Interviewer: The target is the anti-sigma factor antagonist from a Bacteroidota bacterium: MSFNPDLNMTYSQEQHGKVLVFRLEGSLMGDTTQQQFKETLLRLLDAGQKNFILDMSAVRNVNSSGLGSLITLFSRTRSAGGEFILAALPANVRNLLHITRLDTVFTIKESVAEALQSVQ

The starting minibinder is: SLEKLKSLISQAAAVEDEEEFQRIVDKAVDERERLFRERGLPVELGNRRFQKKIIEGEGDLQENIVSALLDNLEYLQQ

Co-folded model of the target and the binder:
Amino acid sequence: MSFNPDLNMTYSQEQHGKVLVFRLEGSLMGDTTQQQFKETLLRLLDAGQKNFILDMSAVRNVNSSGLGSLITLFSRTRSAGGEFILAALPANVRNLLHITRLDTVFTIKESVAEALQSVQ
Amino acid sequence: SLEKLKSLISQAAAVEDEEEFQRIVDKAVDERERLFRERGLPVELGNRRFQKKIIEGEGDLQENIVSALLDNLEYLQQ
């Protein structure tokens, strides 16, 4: 099936010094691309990458599978001594993190620029 | 008592409007946190159980959230 942004995600990446910025689009609903994204970041951690920023400004929806992937990536990055930052959360994602109290777990910045400043 | 929490969970299970659902859940989580503090239980324990149930749930997101609130209630009843 073709890309459906209400059910599927895509992503791209940009290197900013020692920080890797991923721009996510669509929905974190447990599709194949979400699993590939998760595995890509885990491989990068194993290879020594320490700092990730997720630009979430184009994310539409997140379900339980999406939350689980974000928690895994956050936990693994922090265990490796790095930073994993969620940036530019749309209101519905911010509300979801609030009612689940995951907003107290994640590092959240209002913009990618702000997130880049916080990591150096 | 657990009656306020039980009432909030029942309301969350019955409501269809997403915005109202979120407001009710927020109040339910606040009440659960209050109950944990009242009983000398770590609030973080309640949060972790809640989050785990949401992530591991087999239903849609709202169903998983209601189920996670019920898990917190059951824990408090022990």

Designer: Every structure and binding outcome here is computed, not measured.

Interviewer: Would E33W/Q51W/I54T/L61Y make the binder bind any differently from the starting sequence?

Designer: Yes, far more weakly, by prediction. Originally, binder E33 forms a salt bridge with target R101, binder Q51 and I54 hydrogen-bond to target T100 and S64 respectively, and binder L61 rests against target L96. The variant has no reliable placement, so the blame can't be divided. The starting design remains the parent sequence.

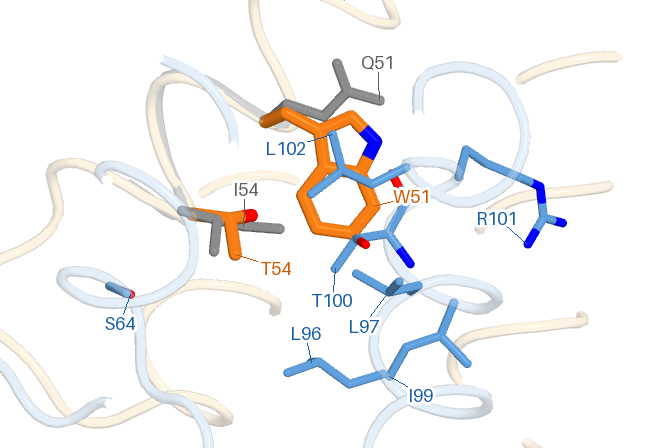
Q51W and I54T laid onto the parent's pose near target S64, T100 and L102, with old side chains gray, new ones orange and target residues blue. These views use one predicted model apiece and draw its polar contacts as dashes; only those that persist from model to model count as bonds in the text.

Interviewer: Is Q51M neutral as far as binding goes?

Designer: No, it's predicted to be very detrimental. Methionine lies against target R101, L102 and V105, but lacks the amide that lets glutamine hydrogen-bond to the target's T100 backbone. Nonpolar contact seems a poor replacement for that bond.

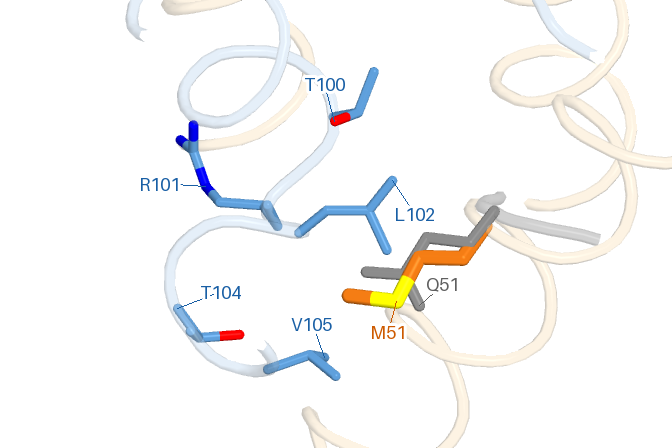
Q51M beside target T100, R101, L102 and V105.

Interviewer: Does K4E/D30K disrupt association with the target?

Designer: Yes, modelled association is disrupted. Binder position 4 makes no lasting contact either way, but binder D30 loses its salt bridge to target R101, which lysine only grazes. Putting a positive charge beside that arginine is the likelier cause, though it isn't tested alone.

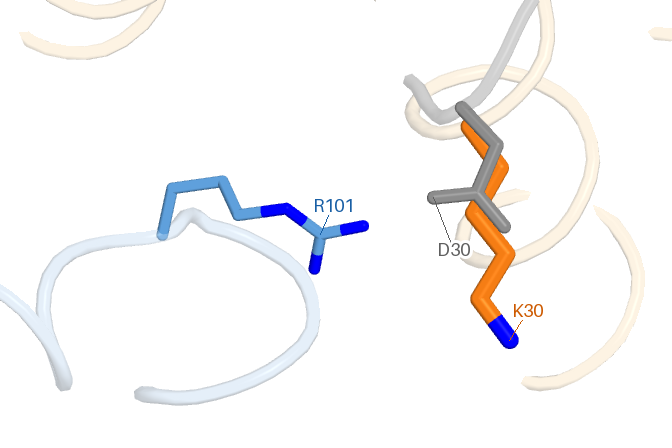
D30K beside target R101.

Interviewer: Does the E18D/N47I variant hold on more tightly?

Designer: Seemingly not; its predicted grip loosens. Binder N47 sits against target R101, whereas isoleucine hardly reaches it, and binder position 18 has no stable contact before or after. A branched, nonpolar side chain may suit the arginine's polar surroundings less well.

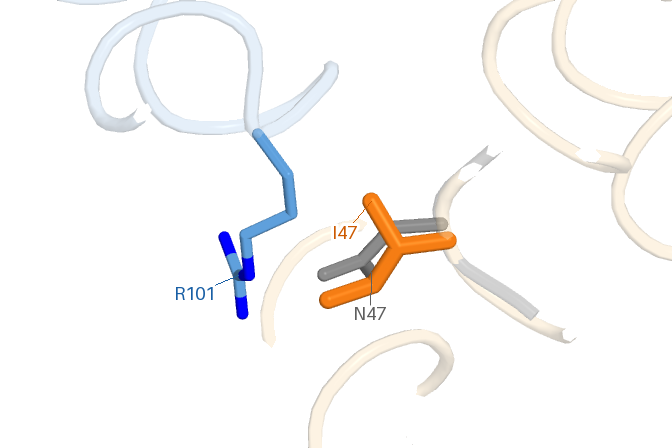
N47I beside target R101.

Interviewer: What happens to binding with Q22L/E33D/F50W/Q51E?

Designer: It's predicted to get weaker. The binder shifts: its L22 meets target L96, and its W50 takes over the hydrogen bond to the target's T100 backbone, leaving binder E51 against target V105. The shorter binder D33 loses the bridge to target R101, suggesting that reach matters as well as charge, but these effects are entangled.

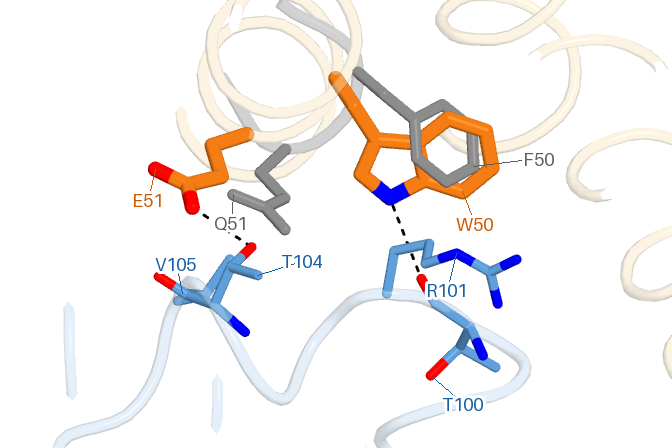
Q51E and F50W near target T100, R101 and V105, with the parent laid onto the new pose.

Interviewer: Give me a call on Q22P/N47E/Q51I/I54E: keep, cut, or indifferent?

Designer: Cut; predicted binding worsens sharply. The original residues touch the target's I99 to L102 stretch, and the variant finds no trustworthy pose. Proline may strain the binder's second helix, and glutamate may fit badly where isoleucine met target T100, but neither is isolated.

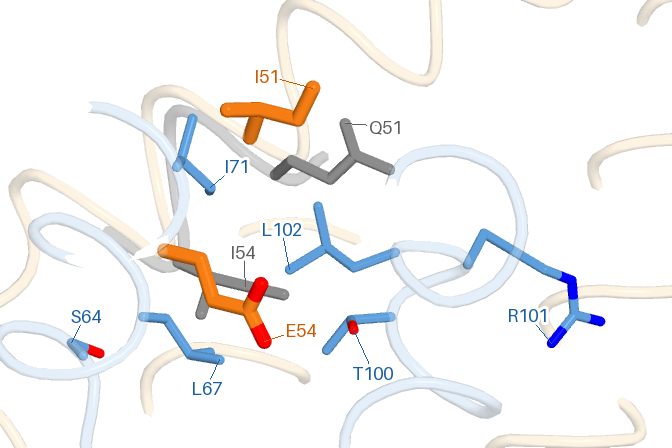
I54E and Q51I laid onto the parent's pose near target S64, T100 and L102.

Interviewer: Would Q51G bind any differently from the parent sequence?

Designer: Yes, far more weakly in the prediction, with no dependable pose. Glycine removes the side chain that bonds to the target's T100 backbone and touches its L102, and may also loosen the binder's third helix. Since methionine fares badly too, glutamine's polar tip probably matters.

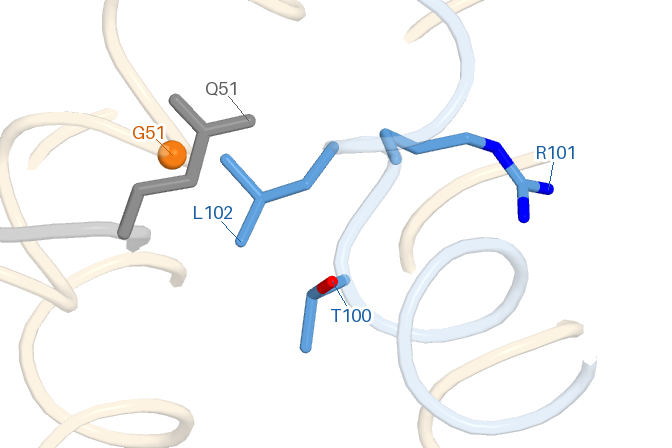
Q51G with target T100, R101 and L102.

Interviewer: Is L61R a neutral change?

Designer: No, it's computed to be strongly detrimental. L61, on the binder's fourth helix, makes a hydrophobic contact with target L96. Arginine would bring a long, charged side chain there, plausibly a mismatch, although the variant's placement is too uncertain to show it.

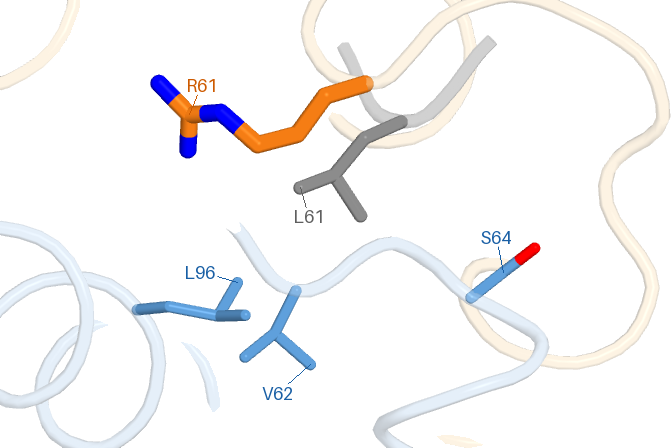
L61R with target V62, S64 and L96.

Interviewer: Does E33N disrupt association?

Designer: Yes, predicted association is severely disrupted. Asparagine gives up the salt bridge to target R101, and binder D30 loses its bridge too. A new contact between binder I65 and target I99 apparently can't compensate. This single substitution suggests that the long, acidic side chain helps hold the arginine in place.

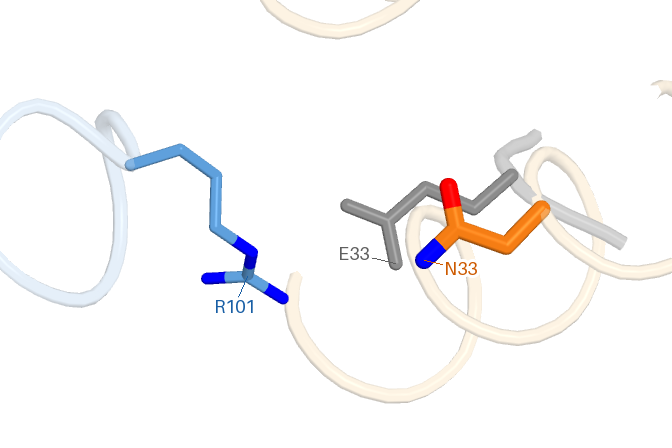
E33N with target R101.

Interviewer: Does the E18D/E58D variant hold the target more tightly?

Designer: Seemingly yes, going by the prediction. Both binder residues become shorter while staying acidic, one in the second helix and one in a loop. Neither touches the target consistently before or after, so the contacts don't explain the gain. This becomes the parent sequence.

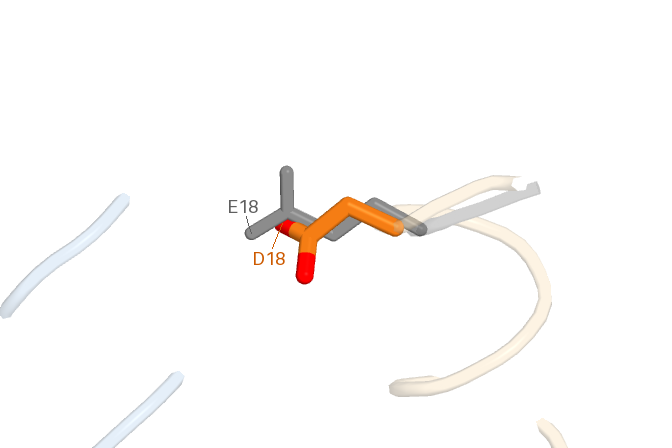
E18D, with no target residue near enough to draw.

Interviewer: What happens if we go with V29N?

Designer: Modelled binding gets weaker. Asparagine keeps valine's contact with target R101 and adds a hydrogen bond to the target's I99 backbone. But binder V25 leaves target I99, binder D26 loses its salt bridge, and binder R32 comes close to the likewise positive target R101. The surrounding costs seem to outweigh the new bond.

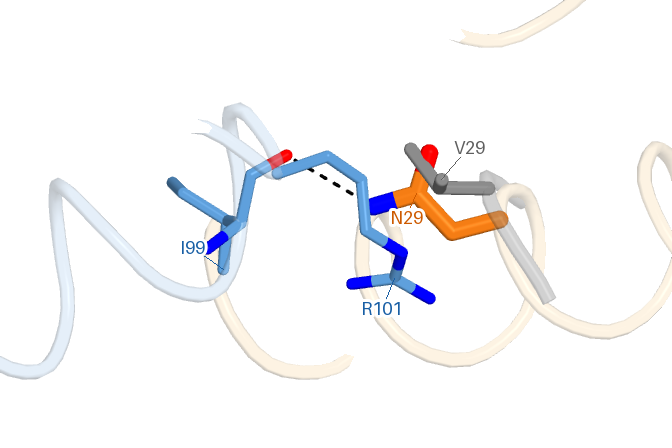
V29N beside target I99 and R101.

Interviewer: Your call on E44K/D60T: keep, cut, or indifferent?

Designer: Indifferent; predicted binding is about flat. Binder position 44, in the third helix, and position 60, in a loop, make no persistent target contact in either form, which may be why their charges can change. The parent sequence stays.

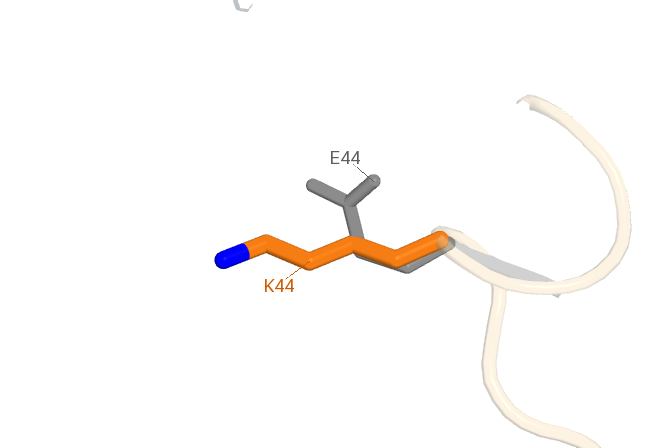
E44K, with no target residue within drawing range.

Interviewer: Would D26S leave the binder binding any differently?

Designer: Yes, more weakly, as modelled. Binder D26 hydrogen-bonds to target H98 and pairs with target R101, while serine just touches target I99. The pose moves and binder V25 comes off that isoleucine. Losing the aspartate's polar contacts may cost more than the rearrangement returns.

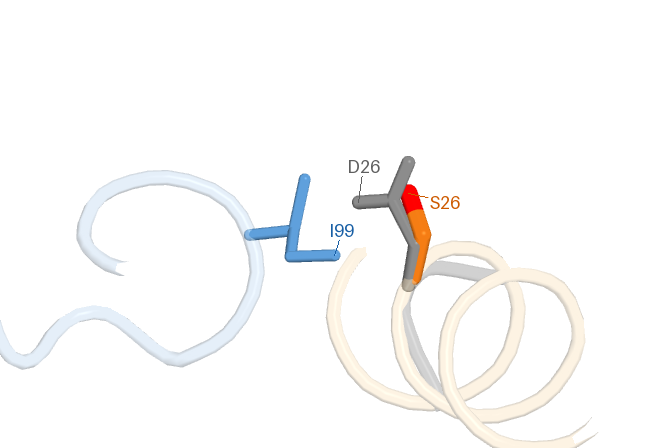
D26S beside target I99, with the parent laid onto the new pose.

Interviewer: Is L45E/L61A neutral for binding?

Designer: No, it's predicted to be highly detrimental. Binder position 45 has no stable contact either way, while position 61 trades target L96 for target S64. The binder repositions, its D18 reaching target N63 and S64, but its V25 leaves target I99 and its D26 loses target H98 and R101. Lost hydrophobic contact could be responsible, though either substitution may contribute.

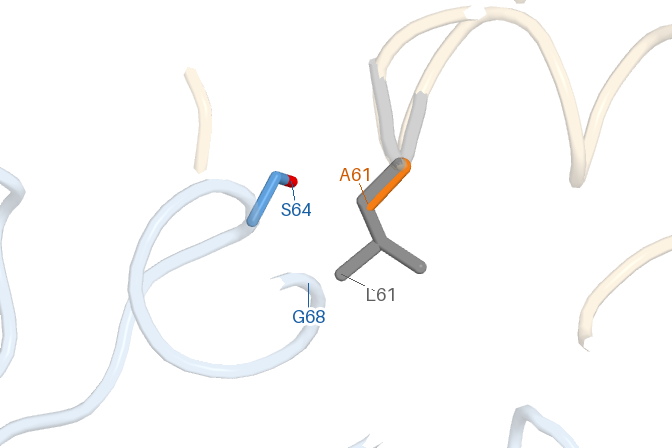
L61A near target S64 and G68, with the parent laid onto the new pose.

Interviewer: Does Q22F disrupt association?

Designer: No, predicted association is greatly promoted. Where glutamine on the binder's second helix touched target I99, phenylalanine nestles against target S64, L96 and T100. The pose shifts, and binder D18 now hydrogen-bonds to target S64. Binder D26 gives up its polar contacts, and binder Q51 its bond to target T100.

Binder D18 also reaches that serine in the D26S and L45E/L61A variants, so the likelier source of the gain is the aromatic ring covering a partly hydrophobic patch. Q22F joins the parent sequence.

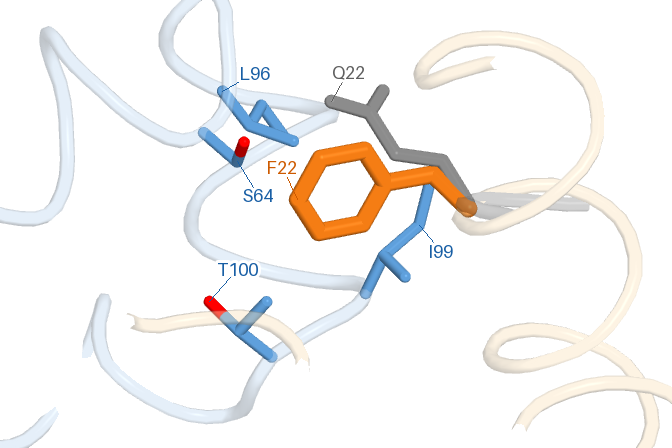
Q22F among target S64, L96, I99 and T100, with the parent laid onto the new pose.

Interviewer: Does the V29T/R32M/E44K/L61A variant hold on more tightly?

Designer: Seemingly yes; its computed grip tightens. Binder T29, shaped like valine but carrying a hydroxyl, hydrogen-bonds to target R101 and the target's I99 backbone. R32M removes a positive charge near that arginine, and binder K44 stays out of contact.

Binder L61, which in this parent touches target S64, L67, G68 and I71, keeps only S64 as alanine, while binder F22 picks up target L67. The ring may make the smaller residue tolerable. No substitution can take the credit alone, and all are carried forward.

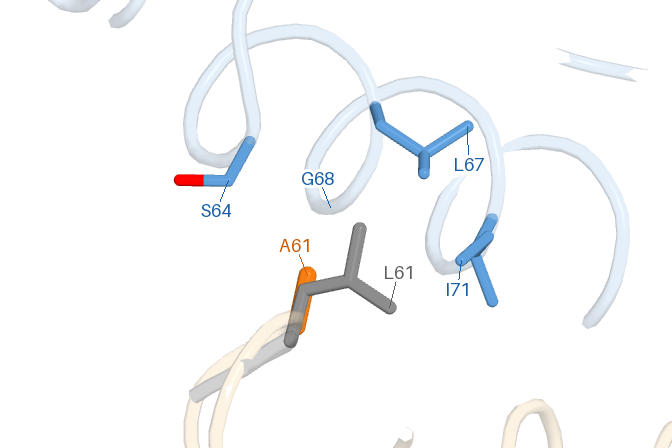
L61A with target S64, L67, G68 and I71.

Interviewer: Which design comes out best overall?

Designer: That one, with far better predicted binding than the start and a confidently modelled interface. It carries E18D/Q22F/V29T/R32M/E44K/E58D/L61A: SLEKLKSLISQAAAVEDDEEFFRIVDKATDEMERLFRERGLPVKLGNRRFQKKIIEGDGDAQENIVSALLDNLEYLQQ

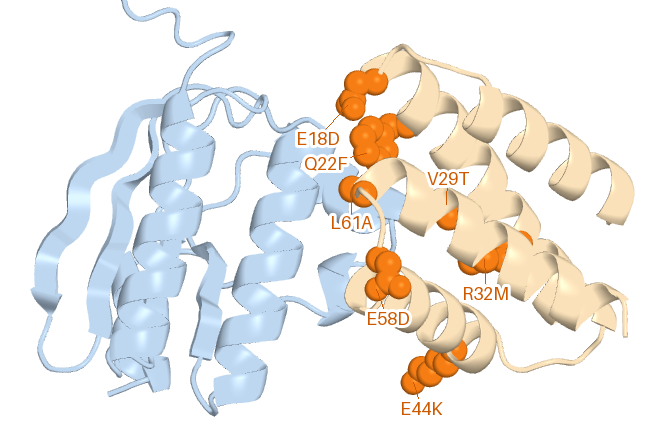
The final complex, with the target pale blue, the binder pale orange and side chains that differ from the start as orange spheres.

Interviewer: What does this target want from a binder?

Designer: The predictions favor an acidic, polar setting for target R101, with salt bridges from binder D30 and E33 and support from binder T29, N47 and F50. They favor an aromatic ring at binder position 22 against target L67, L96 and T100, with binder V25 and D26 covering target I99. They also favor glutamine at binder position 51, which ends up hydrogen-bonded to the target's R101 backbone and T104, and polar partners for target S64, here binder D18 and Q62.

They disfavor positive charge near target R101, a short neutral residue at binder position 33, methionine or glycine at 51, and arginine at 61. Serine at 26 and asparagine at 29 also lower predicted binding. Alanine at binder position 61 appears in both a losing and a winning variant, so it is best judged together with its neighbors and the pose.